A helical protein surface that mixes greasy side chains with charged ones sets a binder two chemical tasks: to shield the nonpolar atoms from water, and to find a partner for any polar group buried along the way. The surface in this case belonged to the A-kinase anchor protein 17A-like protein of Palaemon carinicauda, possibly a single domain of it, and the binder was a 63-residue minibinder with two helices. All structures and binding effects described here were predicted, and none came from measurement.

Target sequence: MLINSGKLPEEDIAAAYDLLEKAEAEFIEKHVSADPKTEGMKAETIAEAEIRGIAAEENLIKFRMMAEREVREEKERQRAREIVNHQREEARHARDMEEKAREYAREIERRKEKGREEAREIARNARALELLNARARSSTQTGVTPAVHDPVFDVANAQKLIPKLTEAPHGSFDYF

Starting binder: MSVKEKRQEIIEILQTFKEKVDRLWDKYISKGGNTLEDIVKSLSEFYDILDETTDKLIEVINS

Predicted structure:
């Protein structure tokens, strides 16, 4: 919005024009109402008054035409400002949508990282279990008899836990 | 000149116009106001006031 254009609003100019046009009609009507002899005025006397009225009315028409031009120019400026404002709103909306898309992408990456962290934890637990199994076998290996195999310490069982946390490509996330 | 200043000046011009027209009518009535010459003079003075007021309004628009 232009802060200081120096141009008048349409309402002020139209109100001034209407007031003057109405005042002319009212003043003439006062004379007609107050004195019926106005109908019998001499032609020359009436023509003289009409000639002066014509000049004033032409000047009023000039004022009206200047005022209408200023109104058109202000409407054009307003329309230009509205176009710029609309473009700014569209740009803001596009930025908001792009930001939401980035937030969604970051959320997906956080979920993937959490899955990787869980997979690393499972692998650490499986390796710790493997080391415990190795130490248990080493402790009992002084005997010839094989230790009773405890399924809890079986490395094969630890491997079954890993696939649940691996991001297998079921429903591949290949982005174009 | 700002829009607020132009608006105020237009209001003052129109107030002055109304005052001049009211005084013109009172002058016409106070004289008895019934001759053809009196009516023509009253209308001529009104149009002079109207023309002067219109010129002042045009100056405000162009300022």
């Amino acid at each position: 919005m232009l802060i200081n254009s120096g141009k008048l609003p349409e309402e002020d100019i139209a109100a001034a024009y209407d007031l003057l046009e109405k005042a002319e009609a009212e003043f003439i009507e006062k004379h007609v109402s107050a004195d019926p002899k106005t109908e019998g005025m001499k032609a020359e006397t009436i023509a003289e008054a009409e000639i002066r009225g014509i000049a004033a009315e032409e000047n009023l028409i000039k004022f009206r035409m200047m005022a209408e031009r200023e109104v058109r120019e202000e409407k054009e400026r307003q329309r230009a400002r509205e176009i710029v404002n609309h473009q700014r709103e569209e740009a803001r909306h596009a930025r908001d949508m792009e930001e939401k898309a980035r937030e969604y992408a970051r959320e997906i990456e956080r979920r993937k990282e959490k899955g990787r962290e869980e997979a690393r934890e499972i692998a650490r637990n499986a390796r710790a279990l493997e080391l415990l199994n190795a130490r248990a076998r080493s402790s009992t290996q002084t005997g010839v008899t094989p230790a009773v195999h405890d399924p809890v310490f079986d490395v094969a069982n630890a491997q079954k836990l890993i696939p649940k946390l691996t991001e297998a490509p079921h429903g591949s996330f290949d982005y174009f | 000149m700002s829009v607020k200043e132009k608006r105020q000046e237009i209001i003052e011009i129109l107030q002055t116009f109304k005052e001049k027209v009211d005084r013109l009518w009172d002058k016409y009535i106070s004289k008895g106001g019934n001759t053809l010459e009196d009516i023509v003079k009253s209308l001529s003075e009104f149009y002079d006031i109207l023309d002067e007021t219109t010129d002042k309004l045009i100056e405000v628009i162009n300022s």

In the starting model, both binder helices lay against a largely helical site that included the target's L20, F27, H31 and F63. Each trial altered the reference, meaning the best design so far, and was compared with it.

Trial 1 changed L to V at position 24 and D to E at position 51. Predicted engagement of the target waned. In the first helix, L24 had rested against the target's F27, which the shorter valine hardly reached. In the second, E51 kept a hydrogen bond to the target's N59, now involving backbone, and added contact with A56. Thinner cover over F27 was a plausible cause, although the two changes could not be separated. Neither was kept.

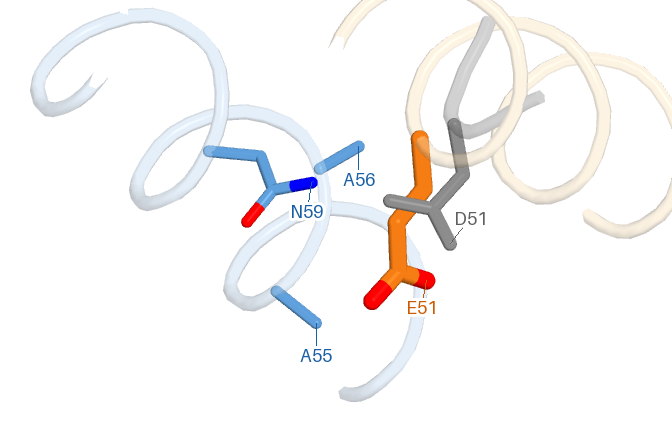
D to E at position 51 beside the target's A55, A56 and N59, with the old side chain gray, the new one orange and target residues blue. The close-ups each come from a single predicted structure, whose polar contacts are dashed; some don't hold up in repeat predictions, and the text doesn't count them.

Trial 2 changed F to W at position 46 and Y to S at position 47. This form of the binder was predicted to grip far less tightly, and was discarded. The original rings, neighbors in the second helix, had covered the target's A23, E24, F27, R52, G53 and A56, with Y47 also hydrogen-bonding to E24. The variant could not be placed reliably, so crowding by tryptophan and a gap left by serine remained conjectures.

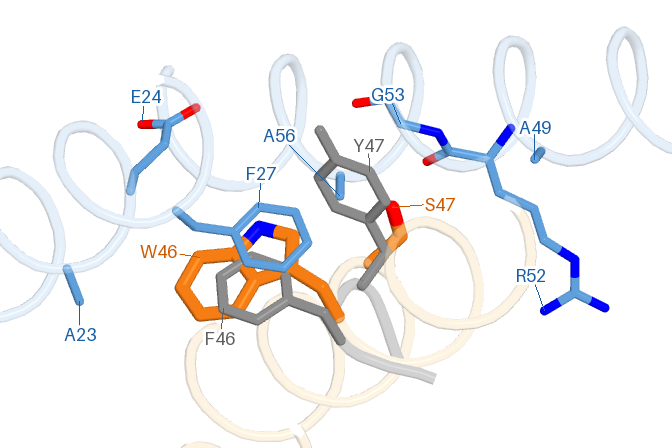
F to W at position 46 and Y to S at position 47, with the target's A23, E24, F27, R52 and A56.

Trial 3 changed T to V at position 35. Computed affinity came out about even with the reference, which stayed in place. At the start of the second helix, threonine had only grazed the target's K37, and valine merely brushed its D35. Trading a hydroxyl for a methyl group apparently mattered little at so marginal a contact.

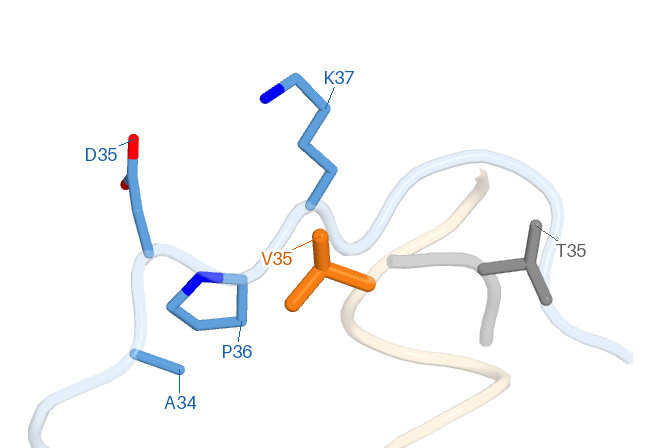
T to V at position 35, near the target's A34, D35, P36 and K37.

Trial 4 changed L to V at position 36 and F to L at position 46. On this prediction, the pair would make binding much weaker, and it was dropped. The binder's L36 had leaned on the target's M41, and F46 on A23, E24 and F27. Both replacements offered less nonpolar surface, but no dependable bound structure emerged to show which loss mattered.

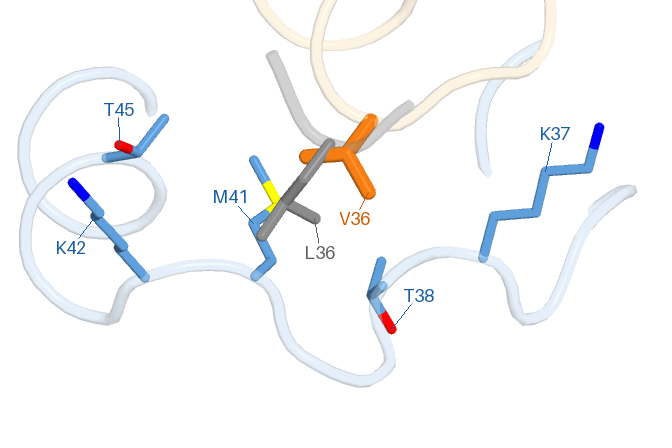
L to V at position 36, with the target's K37, T38, M41 and T45.

Trial 5 changed R to V at position 7 and D to H at position 51. Modelled engagement persisted essentially unchanged, and the reference stood. Valine in the first helix gave up arginine's salt bridge to the target's D12. Histidine lay against the target's A55, A56 and N59 and kept a hydrogen bond to N59 through backbone. Either the salt bridge was worth little, as is common for exposed ion pairs, or histidine's broader contact offset its loss.

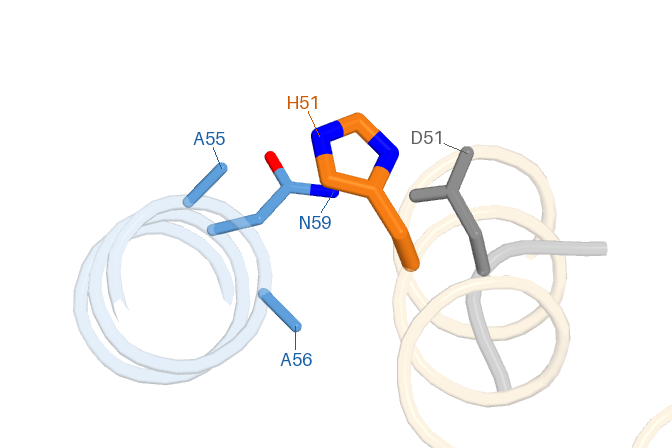
D to H at position 51, facing the target's A55, A56 and N59.

Trial 6 changed K to D at position 18. This form was predicted to grip more tightly and became the reference. Lysine, midway along the first helix, had made no lasting contact. Aspartate settled against the target's M1 and I3 and hydrogen-bonded to the backbone of L2 and I3. A carboxylate can accept bonds from backbone NH groups, as lysine's ammonium cannot, which probably let it secure this loose end of the target. The gain came despite the loss of the salt bridge between the binder's R7 and the target's D12.

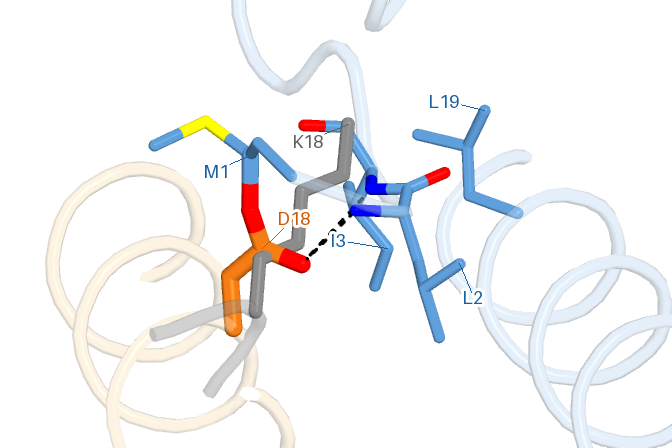
K to D at position 18, with the target's M1, L2 and I3.

Trial 7 changed F to M at position 46 and I to V at position 58. Predicted affinity fell far behind the reference, and both changes were rejected. F46 had lain against the target's E24 and F27, while I58, late in the second helix, met K62, F63 and M66. Flexible methionine and smaller valine may have filled these spaces poorly, though the complex was too uncertain to confirm it.

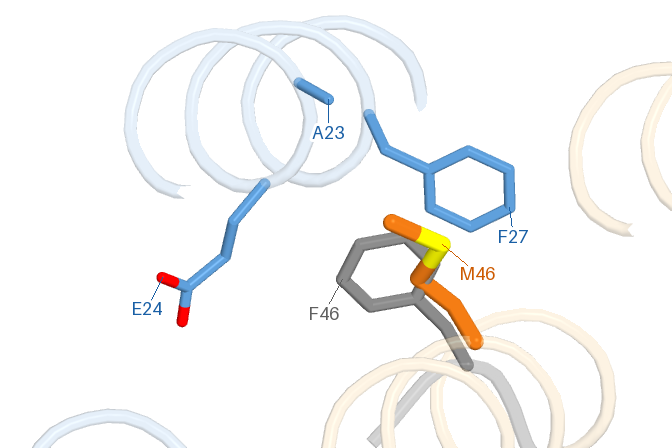
F to M at position 46, beside the target's A23, E24 and F27.

Trial 8 changed L to N at position 14 and D to Q at position 51. The calculation indicated weaker binding, so the reference was retained. In the first helix, leucine had touched the target's I3, S5 and L20. Asparagine instead met A16 and L19, bringing a polar amide into greasy surroundings. Glutamine preserved contact with the target's A56 and N59, making position 14 the likelier, though unproven, source of the loss.

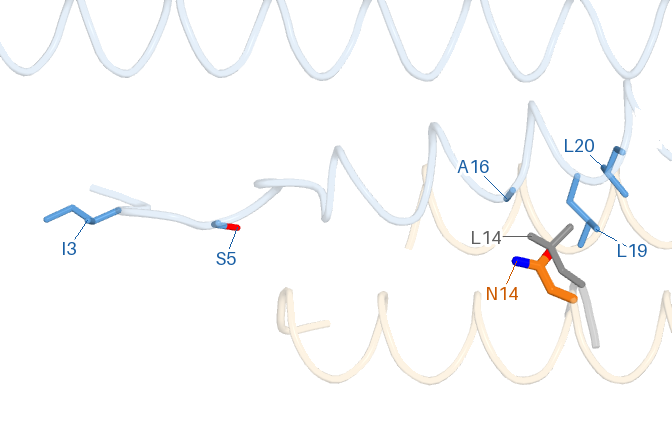
L to N at position 14, among the target's I3, S5, A16, L19 and L20.

Trial 9 changed R to L at position 7 and S to L at position 42. Predicted engagement waned sharply, and neither change was kept. L7 still reached the target's E10 and I13 but lacked arginine's hydrogen bond to the L8 backbone. In the second helix, L42 gave up serine's hydrogen bond to the target's H31 and pressed against F27, which lost contact with the binder's L24 and W25. Since trial 5 had tolerated removing arginine, albeit in an earlier reference, suspicion fell more on the added bulk at position 42.

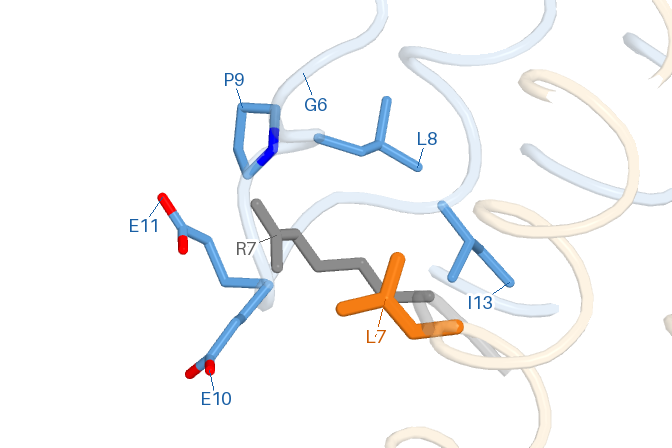
R to L at position 7, with the target's L8, P9, E10 and I13.

Trial 10 changed F to Y at position 46. This form was predicted to grip far less tightly and was set aside. It added only a hydroxyl to the ring that had met the target's E24 and F27, yet no trustworthy bound arrangement was found. Together with the W, L and M variants, each of which had carried a second change, this suggested a nonpolar space closely fitted to phenylalanine.

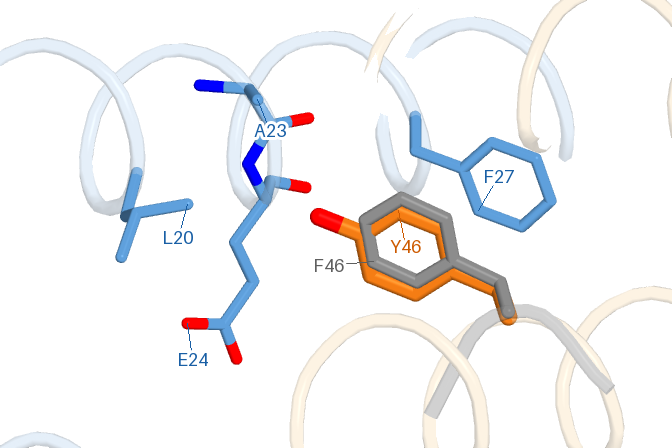
F to Y at position 46, near the target's L20, A23, E24 and F27.

Trial 11 changed V to Y at position 3 and T to A at position 54. Computed affinity came out ahead, and the variant became the reference. At the start of the first helix, valine had touched the target's I13 and E74. Tyrosine extended this to E70 and V71 and hydrogen-bonded to the backbone of the loop running from E10 into I13. In the second helix, alanine kept threonine's contacts with the target's N59 and L60. A ring that could both bury surface and bond to backbone was the more evident explanation, but alanine may have contributed.

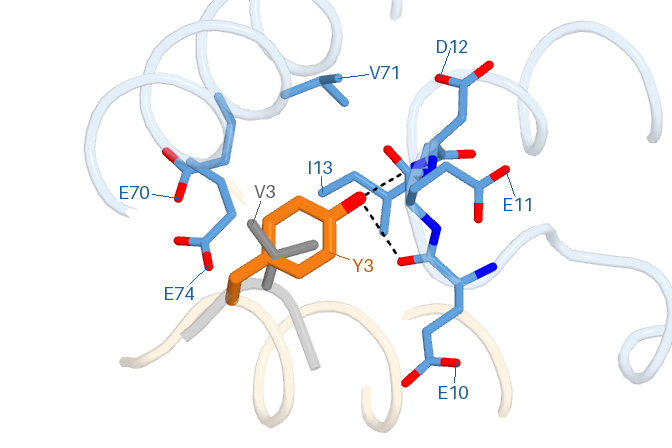
V to Y at position 3, between the target's E10 to I13 segment and its E70, V71 and E74.

Trial 12 changed Y to R at position 3. On this prediction, binding would be much weaker, so tyrosine stayed. Arginine lost the backbone hydrogen bonds and only skimmed the target's D12 and E74. Although acidic residues surrounded this position, the result implied that a snug fit counted for more than opposite charge.

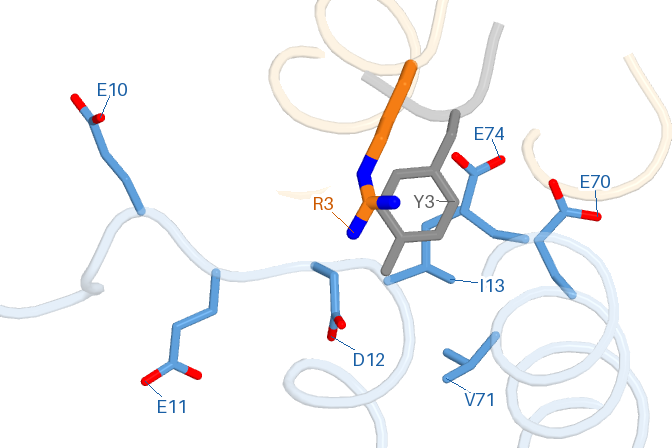
Y to R at position 3, with the target's D12, I13, E70 and E74.

Trial 13 changed D to F at position 22 and I to Y at position 61. Modelled engagement waned steeply, and the pair was abandoned. D22, in the first helix, had scarcely touched the target's M1, whereas I61, near the end of the second, nestled against F63, M66 and A67. Tyrosine may have been too large there, but without a credible complex the contacts could not explain the result.

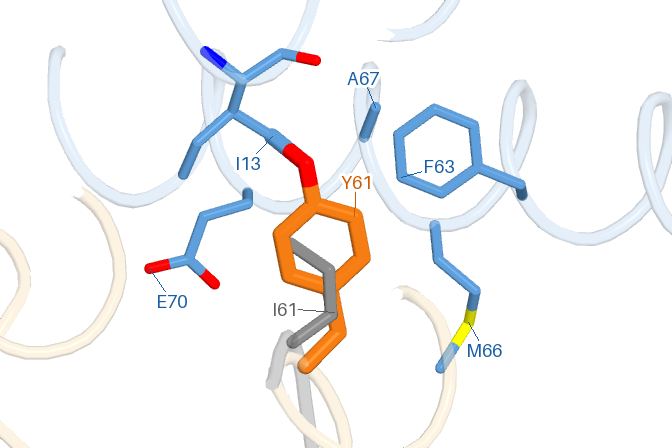
I to Y at position 61, facing the target's F63, M66 and A67.

Trial 14 changed N to P at position 34. This form was expected to grip about as tightly as the reference and was not adopted. Neither residue made sustained contact with the target, and the loop joining the binder's helices seemed to accommodate proline's restricted backbone.

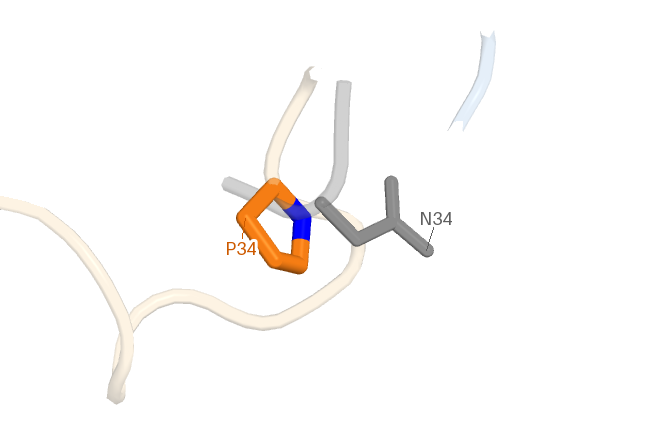
N to P at position 34, with no target residue close enough to be drawn.

Trial 15 changed Y to K at position 3 and D to R at position 55. Predicted affinity came out far behind, and the reference was kept. Lysine lost tyrosine's hydrogen bonds and made only glancing contact with the target's E74. In the second helix, R55 lost aspartate's hydrogen bond to the target's N59. The lysine result echoed trial 12, although either change could have been costly.

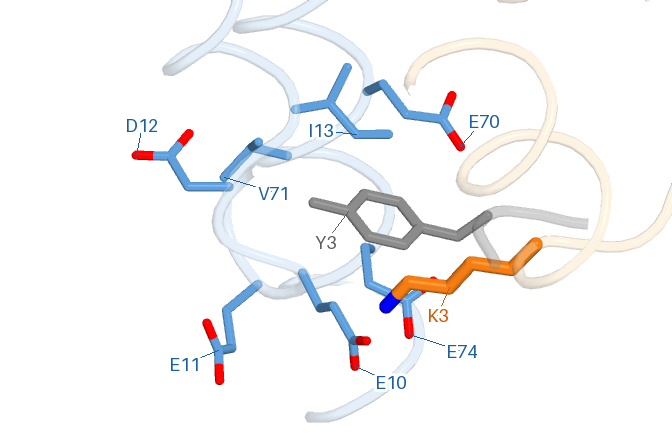
Y to K at position 3, with the target's E10, I13, E70 and E74.

Trial 16 changed I to F at position 39 and V to P at position 40. On this prediction, the pair would make binding stronger, and it was carried forward. Early in the second helix, isoleucine had touched the target's V32, whereas phenylalanine reached H31, T38, M41 and I46. Proline kept valine's contact with the target's M41 and exchanged T45 for I46, while the binder's S44 and Y47 gained contact with A49. The larger ring probably filled this corner better, perhaps helped by proline adjusting the helix, but neither change was tested alone.

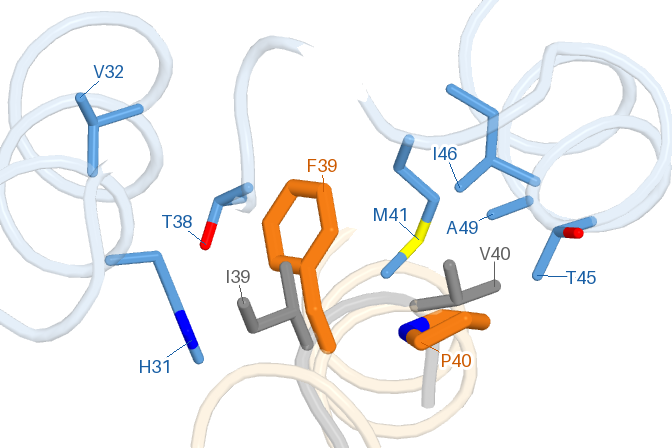
I to F at position 39 and V to P at position 40, with the target's H31, V32, T38, M41, T45 and I46.

This variant was the best overall, with a confidently modelled interface and predicted binding far stronger than at the start. It carried five changes: V to Y at position 3, K to D at position 18, I to F at position 39, V to P at position 40 and T to A at position 54.

Final binder: MSYKEKRQEIIEILQTFDEKVDRLWDKYISKGGNTLEDFPKSLSEFYDILDETADKLIEVINS

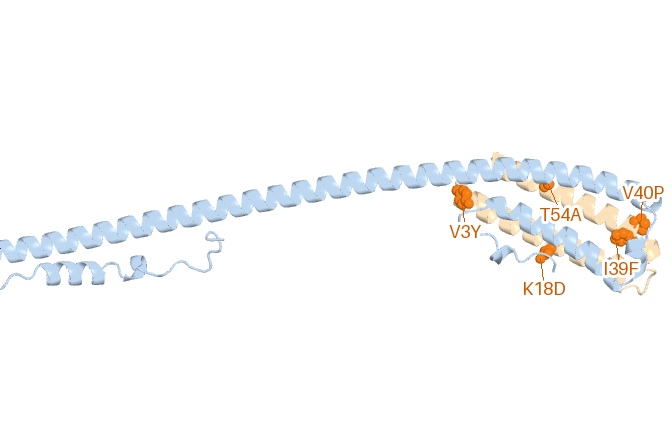
The whole final complex, with the target pale blue, the binder pale orange and side chains that differ from the start as orange spheres.

The predictions favored a closely fitted nonpolar core, with polar groups anchoring the target's loops. Single changes gave the firmest support for three binder residues: F46 against the target's E24 and F27, D18 bonding to the backbone of its L2 and I3, and Y3 bridging its E10 to I13 segment and the helix bearing E70 and E74. Paired changes gave softer support for F39 and P40 beside the target's M41 and I46, aliphatic side chains at binder positions 14, 24, 58 and 61, tyrosine at 47, and small or short polar residues at 42 and 55 to bond with the target's H31 and N59. Binder positions 34 and 35 appeared permissive. The predictions argued against replacing F46, even with tyrosine, against long cationic side chains at position 3 and, less certainly, against adding bulk at 42 or 61 or polarity at 14.